The target is the flagellar FliJ protein of Enterobacteriaceae.

Target sequence: MQSKRLVRFYDEHCSRTITQIADCENTLNVLNEKLQDICQQSSELQQQLILLWQDHVGATLTQKDLYLLRRKEALILSYYEELQLQAQETKLFIEESIETRNQLYKLRLHYGKKKNKWEWMSERDRKSRIRKDIHKDGQAAEECVTWINQ

Starting nanobody binder, numbered straight along the chain with no antibody scheme: QVQLQESGGGLVQAGGSLRLSCAASGRTSSIRIIGWFRQAPGKEREFVAAISLSIGLTKYVDSVKGRFTISRDNSKNTVYLEMNSLKPEDTAVYYCGALKRPRSLPPGPDEYDYWGQGTQVTVSS

Co-folded model of the target and the binder:
Amino acid sequence: MQSKRLVRFYDEHCSRTITQIADCENTLNVLNEKLQDICQQSSELQQQLILLWQDHVGATLTQKDLYLLRRKEALILSYYEELQLQAQETKLFIEESIETRNQLYKLRLHYGKKKNKWEWMSERDRKSRIRKDIHKDGQAAEECVTWINQ
Amino acid sequence: QVQLQESGGGLVQAGGSLRLSCAASGRTSSIRIIGWFRQAPGKEREFVAAISLSIGLTKYVDSVKGRFTISRDNSKNTVYLEMNSLKPEDTAVYYCGALKRPRSLPPGPDEYDYWGQGTQVTVSS
Repeated sequence: MQSKRLVRFYDEHCSRTITQIADCENTLNVLNEKLQDICQQSSELQQQLILLWQDHVGATLTQKDLYLLRRKEALILSYYEELQLQAQETKLFIEESIETRNQLYKLRLHYGKKKNKWEWMSERDRKSRIRKDIHKDGQAAEECVTWINQ
Repeated sequence: QVQLQESGGGLVQAGGSLRLSCAASGRTSSIRIIGWFRQAPGKEREFVAAISLSIGLTKYVDSVKGRFTISRDNSKNTVYLEMNSLKPEDTAVYYCGALKRPRSLPPGPDEYDYWGQGTQVTVSS
């Protein structure tokens, strides 16, 4: 009776922990995909920066031309900087999610061990009760036979 | 400088729904996270939900998962908290906060740079 309540308690907490682990894994999947996308976009911007200046190798440029090229370069660099900030944020969230998942794995093992302990105790109590009932039934049958033989 | 304005609060019966809005104005381009917190009388401010504006990741406190949804307007200036299946325990003043530089997930209330004035949500039994 007490053992069955404890089994239910630990089973419920174990199940909740399993759900929380799945949430962490979904979060990690989203974050890893975002980090890959950020890396791809960063690489594309680096290539744009290289091509910006390569397209003008050997060309005669006016002061106006140089001003416009430097302005475009500044814009590309600002987008690149934003992507680096996003990468830092994403990496932070990955690290936090991994640590949370590790803590949840430990908690799941703890609740699982407690559930198994109380399941074993509950089964022992049930078997003990059944053995006592078999003994009582055998005693009643012996009393019945004695009564009949009188 | 960023100003936040909550709206959408009110009185609703248990099981009902409300949609809160957090409108951001000013220099909003530096904001990375908008979060919702709530504070019942005599209690400390409790995390409810947060969204990363740059990544799109959402986080919720366990007690509201499946009932509340945080989302963002396409303009990125308004964040919503859609609250369904409301319970009397959800009664509180709801605040939105904005954060420029996250250091944890979800960020704690001490990390937030700006706060709105709050909107009252009351759920009657």

All structures here are computed, and every effect on binding is judged from those models, not measured.

The thing to know about swapping the binder's Ser54 to Glu together with Lys59 to Arg is that it greatly weakens the predicted interaction with the target. In the starting design, which is the initial reference, Ser54 in CDR2 rests against the target's Gln86 and hydrogen bonds to its Glu89, while Lys59 hydrogen bonds to the target's Thr27. The variant yields no reliable model of the complex. A new carboxylate beside Glu89 would plausibly be repelled, but the two swaps arrive together and their effects cannot be separated. Neither is kept.

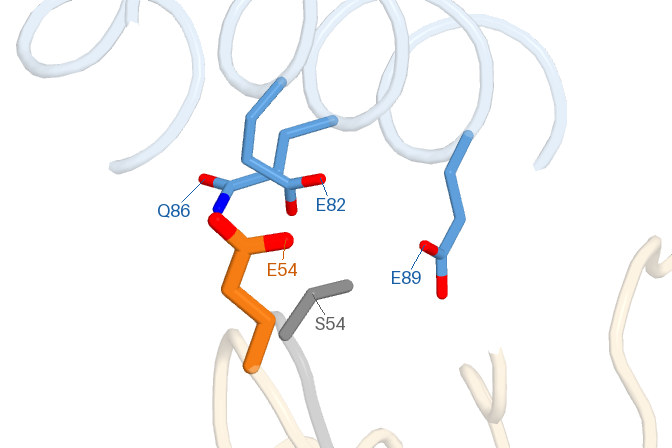
Ser54 to Glu, laid onto the earlier design's pose near the target's Glu82, Gln86 and Glu89, with the old side chain gray, the new one orange and target residues blue. Only one of the repeated predictions is pictured each time, with dashes for its possible hydrogen bonds; the text follows the consensus of the predictions, so the two can differ.

The Leu57 to Tyr variant is set against the reference, and its predicted binding is superior. Leu57, in the binder's CDR2, lies against the target's Thr27 and Phe93. Tyrosine keeps both contacts and also reaches the target's Leu31. The likely reason for the gain is that a flat aromatic ring covers more of this largely nonpolar helical surface than leucine can. The Tyr57 design becomes the reference.

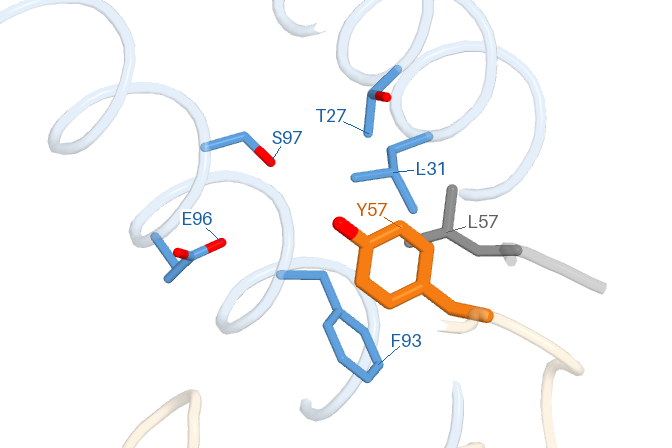
Leu57 to Tyr, with the target's Thr27, Leu31, Phe93, Glu96 and Ser97.

Ser54 to Arg in the binder is predicted to be strongly unfavorable for binding. The serine's hydrogen bond to the target's Glu89 might seem open to replacement by a salt bridge, yet the arginine variant finds no dependable placement on the target. A complementary charge is apparently not enough. The site may need a short hydrogen bond donor and offer little room for a long side chain. Ser54 stays.

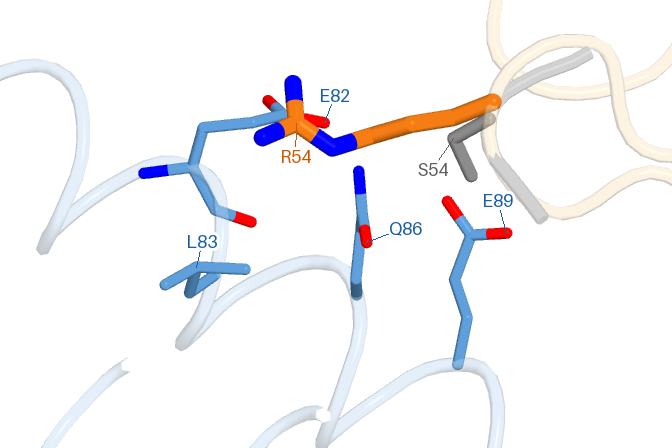
Ser54 to Arg, laid onto the earlier design's pose near the target's Glu82, Leu83, Gln86 and Glu89.

Ser54 to Leu likely disfavors complex formation, and by a wide margin. Leucine cannot make the binder's hydrogen bond to the target's Glu89, and it would put a branched hydrocarbon next to that carboxylate. Again no trustworthy complex emerges. Acidic, basic and nonpolar replacements have now all fared badly here, the acidic one in a double swap. All are larger than serine and lack its hydroxyl, which suggests that small size, the short hydrogen bond or both are needed. The reference is unchanged.

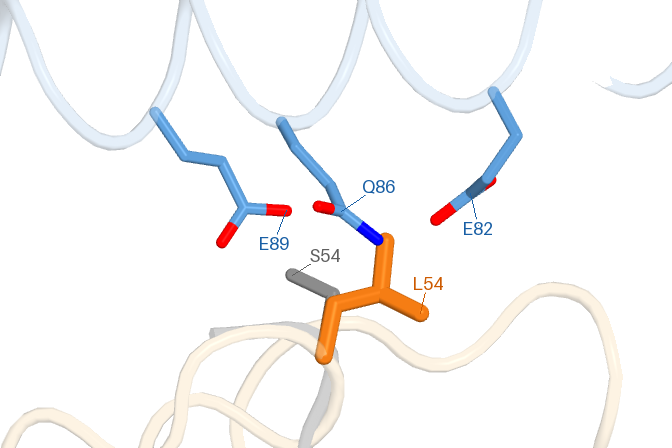
Ser54 to Leu, laid onto the earlier design's pose near the target's Glu82, Gln86 and Glu89.

The Lys59 to Thr variant of the binder loses a great deal of predicted affinity. In the Tyr57 reference, this CDR2 lysine forms a salt bridge with the target's Glu96, a different partner from the one it has in the starting design. Threonine is short and uncharged, and the variant has no well-defined bound position. The loss of the salt bridge is a reasonable explanation, although the earlier double swap with Arg59 leaves open whether another positive side chain could serve. Lys59 is retained.

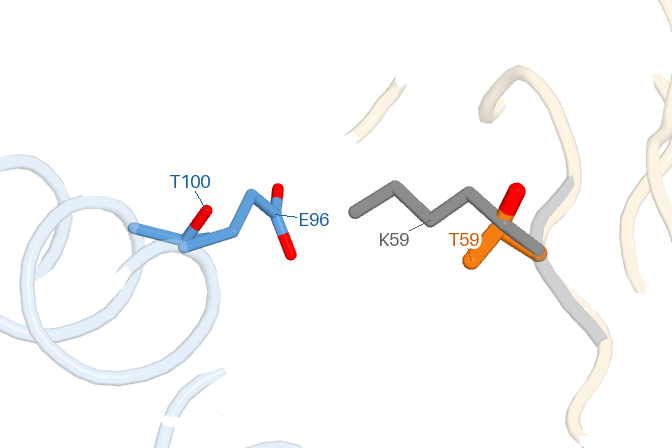
Lys59 to Thr, laid onto the earlier design's pose near the target's Glu96 and Thr100.

What matters about the binder's Tyr57 to Trp swap is that it weakens the modelled interaction. Tryptophan keeps the tyrosine's contacts with the target's Thr27, Leu31 and Phe93 and adds Val30, while the binder's Lys59 comes to lie against the target's Glu96. These added contacts do not explain the decline. The double ring may fit the surface less comfortably than a single ring, so touching more residues need not mean fitting better. The reference keeps Tyr57.

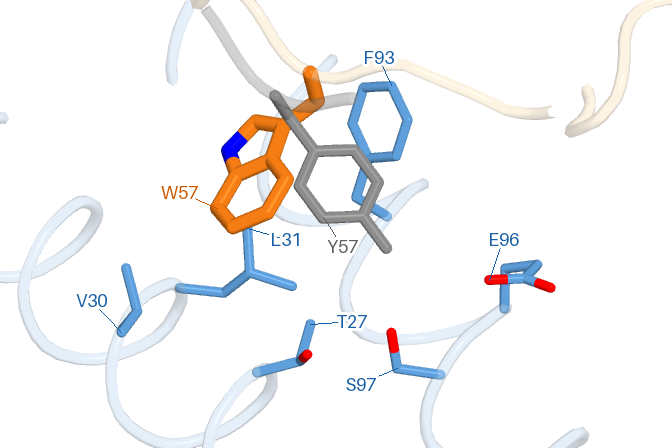
Tyr57 to Trp, with the target's Thr27, Val30, Leu31, Phe93, Glu96 and Ser97.

The variant combining Ser52 to Arg with Leu105 to Phe is compared with the reference, and its computed binding is far inferior. The binder's Ser52, in CDR2, hydrogen bonds to the target's Glu89 and sits against its Phe93. Leu105, in CDR3, covers the target's Leu92, Phe93 and Glu96. With both enlarged, the prediction does not settle on a convincing complex. Either side chain could crowd the area around Phe93, and arginine also removes a hydroxyl that bonds to Glu89. The loss cannot be assigned to one swap, and both are dropped.

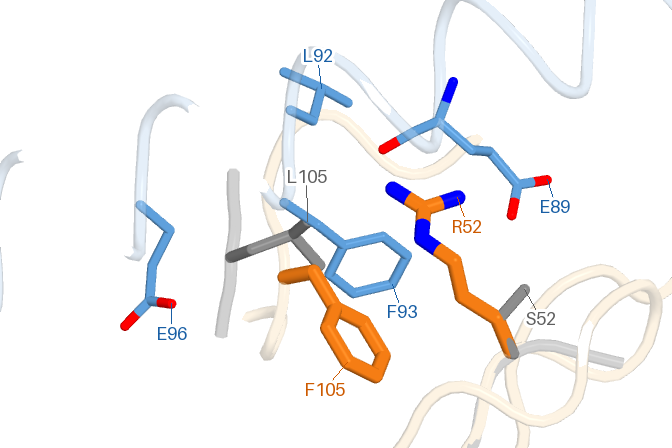
Ser52 to Arg and Leu105 to Phe, laid onto the earlier design's pose near the target's Glu89, Leu92, Phe93 and Glu96.

Leu105 to Met is favorable for predicted binding. The binder's methionine meets the same target residues as leucine does: Leu92, Phe93 and Glu96. Elsewhere, the binder's Lys59 gains close packing with the target's Glu96, and Tyr57 loses touch with the target's Thr27. This exchange does not clearly account for the improvement. One possibility is that methionine, unbranched and flexible, molds to the helix more easily while remaining nonpolar. Met105 joins Tyr57 in the new reference.

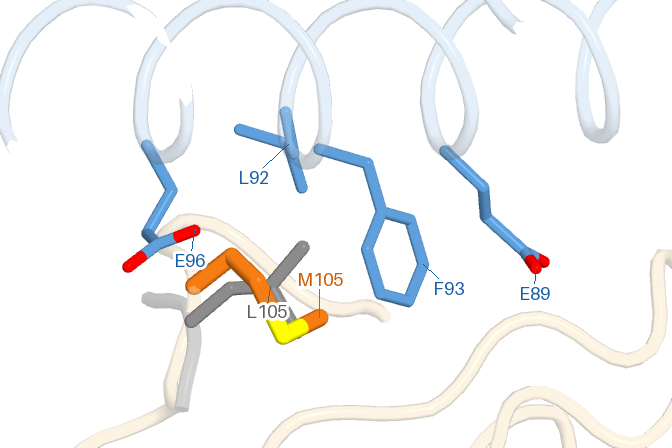
Leu105 to Met, with the target's Glu89, Leu92, Phe93 and Glu96.

Ile55 to Leu is expected to strongly disfavor complex formation. The binder's Ile55, in CDR2, lies across the target's Gln86, Glu89, Thr90 and Phe93. Leucine keeps all but Gln86 and picks up the target's Lys34. The changes spread beyond the loop: the binder's Arg32 loses both its packing and its salt bridge with Glu89, while its Arg101 gains a salt bridge to the target's Glu81 and its Pro102 a backbone hydrogen bond to the target's Gln88. Moving the branch point by one carbon appears to shift how the binder sits, and the new polar contacts do not compensate. Ile55 stays.

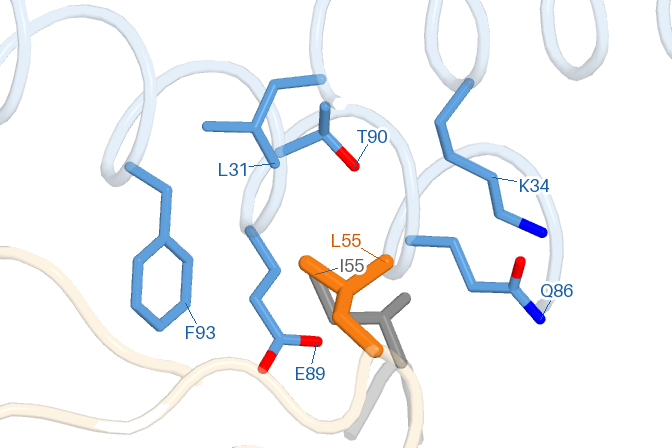
Ile55 to Leu, with the target's Leu31, Lys34, Gln86, Glu89, Thr90 and Phe93.

The binder carrying Tyr57 to Phe and Arg103 to Lys gains predicted affinity. In the reference, Tyr57 contacts the target's Leu31 and Phe93. Phenylalanine holds both and adds the target's Val30 and Lys34, perhaps because a ring without a hydroxyl settles more readily among nonpolar side chains and the hydrocarbon stem of a lysine. The binder's position 103, in CDR3, only grazes the target's Leu92 as either arginine or lysine. The contacts point toward position 57, but neither swap is tested alone, so the gain belongs to the pair. Phe57 and Lys103 both enter the reference, alongside Met105.

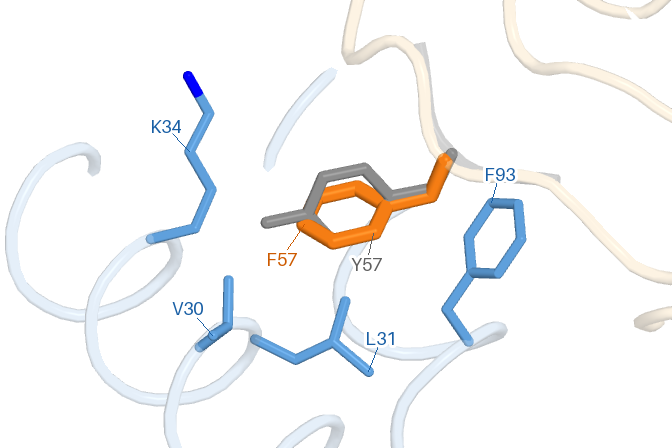
Tyr57 to Phe, with the target's Val30, Leu31, Lys34 and Phe93.

The point about the binder's Ser104 to Arg swap is that it leaves the predicted interaction essentially alone. Both side chains merely brush the target's Leu92 from CDR3. The binder's Lys59 gains contact with the target's Phe93, while Arg101 and Met105 lose their packing on the target's Leu85 and Glu96, respectively. Position 104 seems peripheral enough to accept a long, charged side chain without profiting from it. The swap is not carried forward.

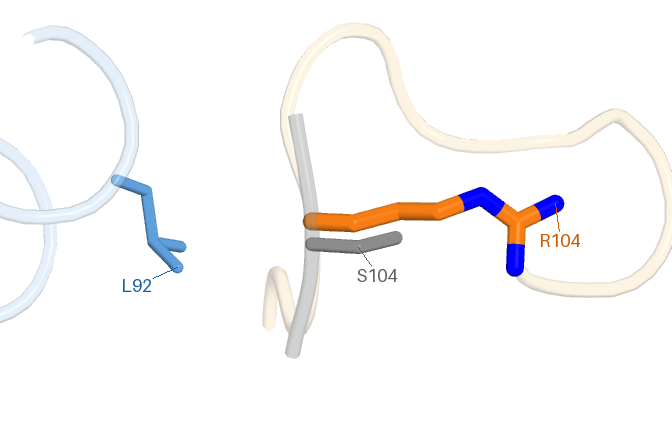
Ser104 to Arg, with the target's Leu92.

When the variant with Ser104 to Arg and Glu111 to Asp is set against the reference, its modelled binding is about the same. Arg104 again only skims the target's Leu92, and the binder's position 111, also in CDR3, makes no lasting target contact with either acid. The binder's Arg101 and Met105 lose the same contacts as with Arg104 alone. Shortening an acidic side chain outside the interface appears to add nothing, and the reference stands.

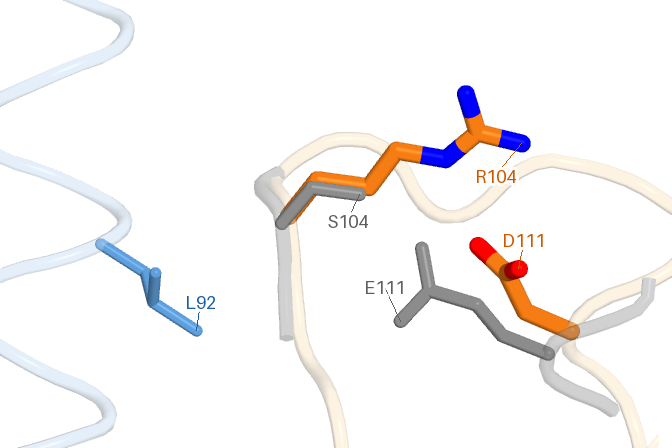
The variant with Ser104 to Arg and Glu111 to Asp, shown near the target's Leu92.

Phe57 to Ile combined with Lys103 to Ser is unfavorable for computed binding. The binder's Ile57 still reaches the target's Leu31 and Phe93 but gives up Val30 and Lys34. Ser103 makes only glancing contact with the target's Glu89, Leu92 and Phe93. Nearby, the binder's Ser52 loses its hydrogen bond to Glu89, and Ile55 comes away from the target's Glu89 and Thr90, while Pro102 gains the target's Leu85 and Gln88. CDR2 seems to be less well seated, which fits the earlier advantage of tyrosine over leucine at position 57, though Ser103 may share responsibility. Neither swap is adopted.

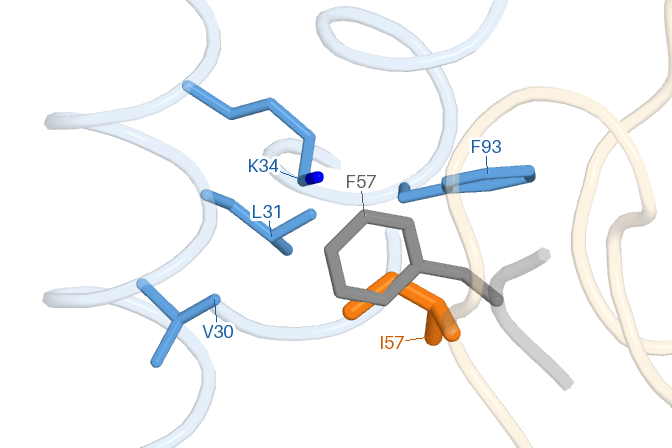
Phe57 to Ile, with the target's Val30, Leu31, Lys34 and Phe93.

Leu99 to Asn likely leaves complex formation unaffected. This CDR3 position of the binder has no consistent contact with the target before or after the swap, which probably explains why going from nonpolar to polar matters so little. The binder's Lys59 picks up the target's Phe93 and Met105 lets go of the target's Glu96, with no clear net effect. The reference keeps Leu99.

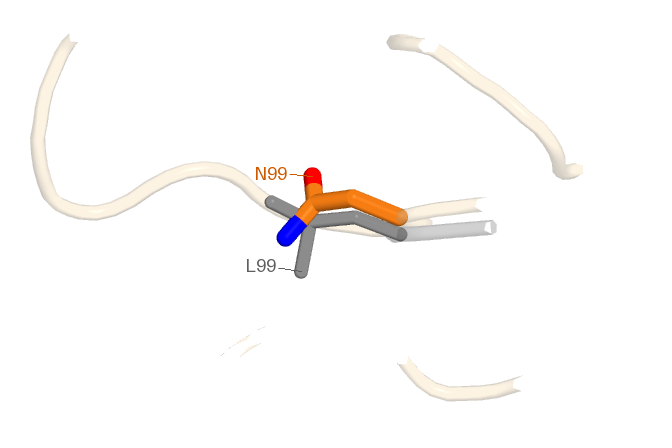
Leu99 to Asn, with no target residue close enough to be drawn.

The binder with Ser52 to Arg and Phe57 to Ser loses much of its predicted affinity. In the reference, Ser52 bonds to the target's Glu89 and touches its Phe93, while Phe57 spans the target's Val30, Leu31, Lys34 and Phe93. The variant gives no credible bound structure. Arginine may crowd a close polar contact, and serine is too small to cover the nonpolar patch. Both variants containing Arg52 fare very poorly, but each has a second swap, so its own cost remains uncertain. These swaps are discarded.

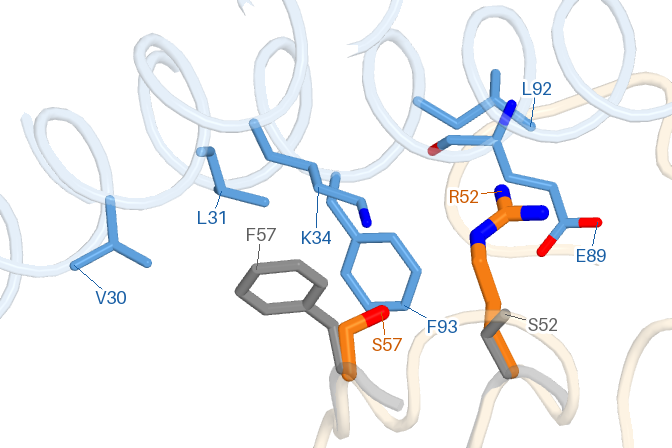
Ser52 to Arg and Phe57 to Ser, laid onto the earlier design's pose near the target's Val30, Leu31, Lys34, Glu89, Leu92 and Phe93.

The best design overall differs from the start by Leu57 to Phe, reached by way of tyrosine, Arg103 to Lys and Leu105 to Met. It is predicted to bind far better than the starting nanobody, and its interface is modelled with confidence.

Final sequence: QVQLQESGGGLVQAGGSLRLSCAASGRTSSIRIIGWFRQAPGKEREFVAAISLSIGFTKYVDSVKGRFTISRDNSKNTVYLEMNSLKPEDTAVYYCGALKRPKSMPPGPDEYDYWGQGTQVTVSS

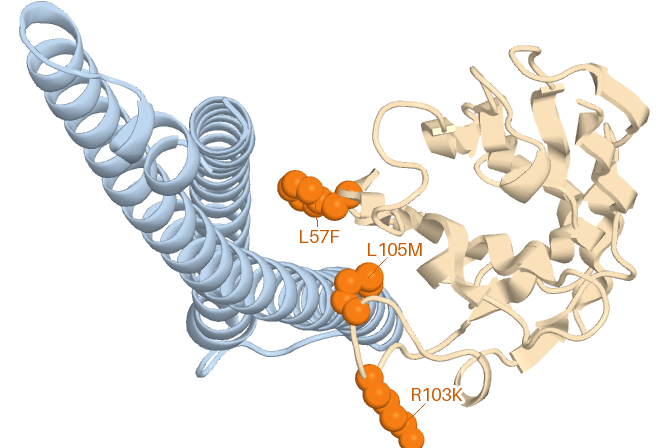
The whole final complex, with the target pale blue, the binder pale orange and the side chains that differ from the start as orange spheres.

The predictions favor a binder that covers the target's helical surface around Phe93 with nonpolar side chains and meets the neighboring glutamates with polar ones. At binder position 57 they favor a single aromatic ring, with phenylalanine spanning the target's Val30, Leu31, Lys34 and Phe93 in the best design. Position 55 prefers isoleucine, lying across the target's Lys34, Gln86, Glu89, Thr90 and Phe93. Position 105 does best with a flexible methionine over the target's Leu92, Phe93 and Glu96, while the binder's Arg101 packs against the target's Leu85 and its Pro102 against Glu89 and Leu92.

On the polar side, the models favor keeping the binder's small Ser52 and Ser54 as hydrogen bond donors to the target's Glu89. They also favor Lys59 paired with the target's Glu96, and the best design retains Arg32 in CDR1, which forms salt bridges with the target's Glu82 and Glu89.

The predictions argue against larger residues at binder position 54, even positively charged ones, and against leucine at 55, tryptophan at 57 and threonine at 59. Arginine at 52 and isoleucine or serine at 57 also look unpromising, though they appear only in double swaps. The swaps tried at binder positions 99, 104 and 111, which have little or no contact with the target, make no appreciable difference to predicted binding.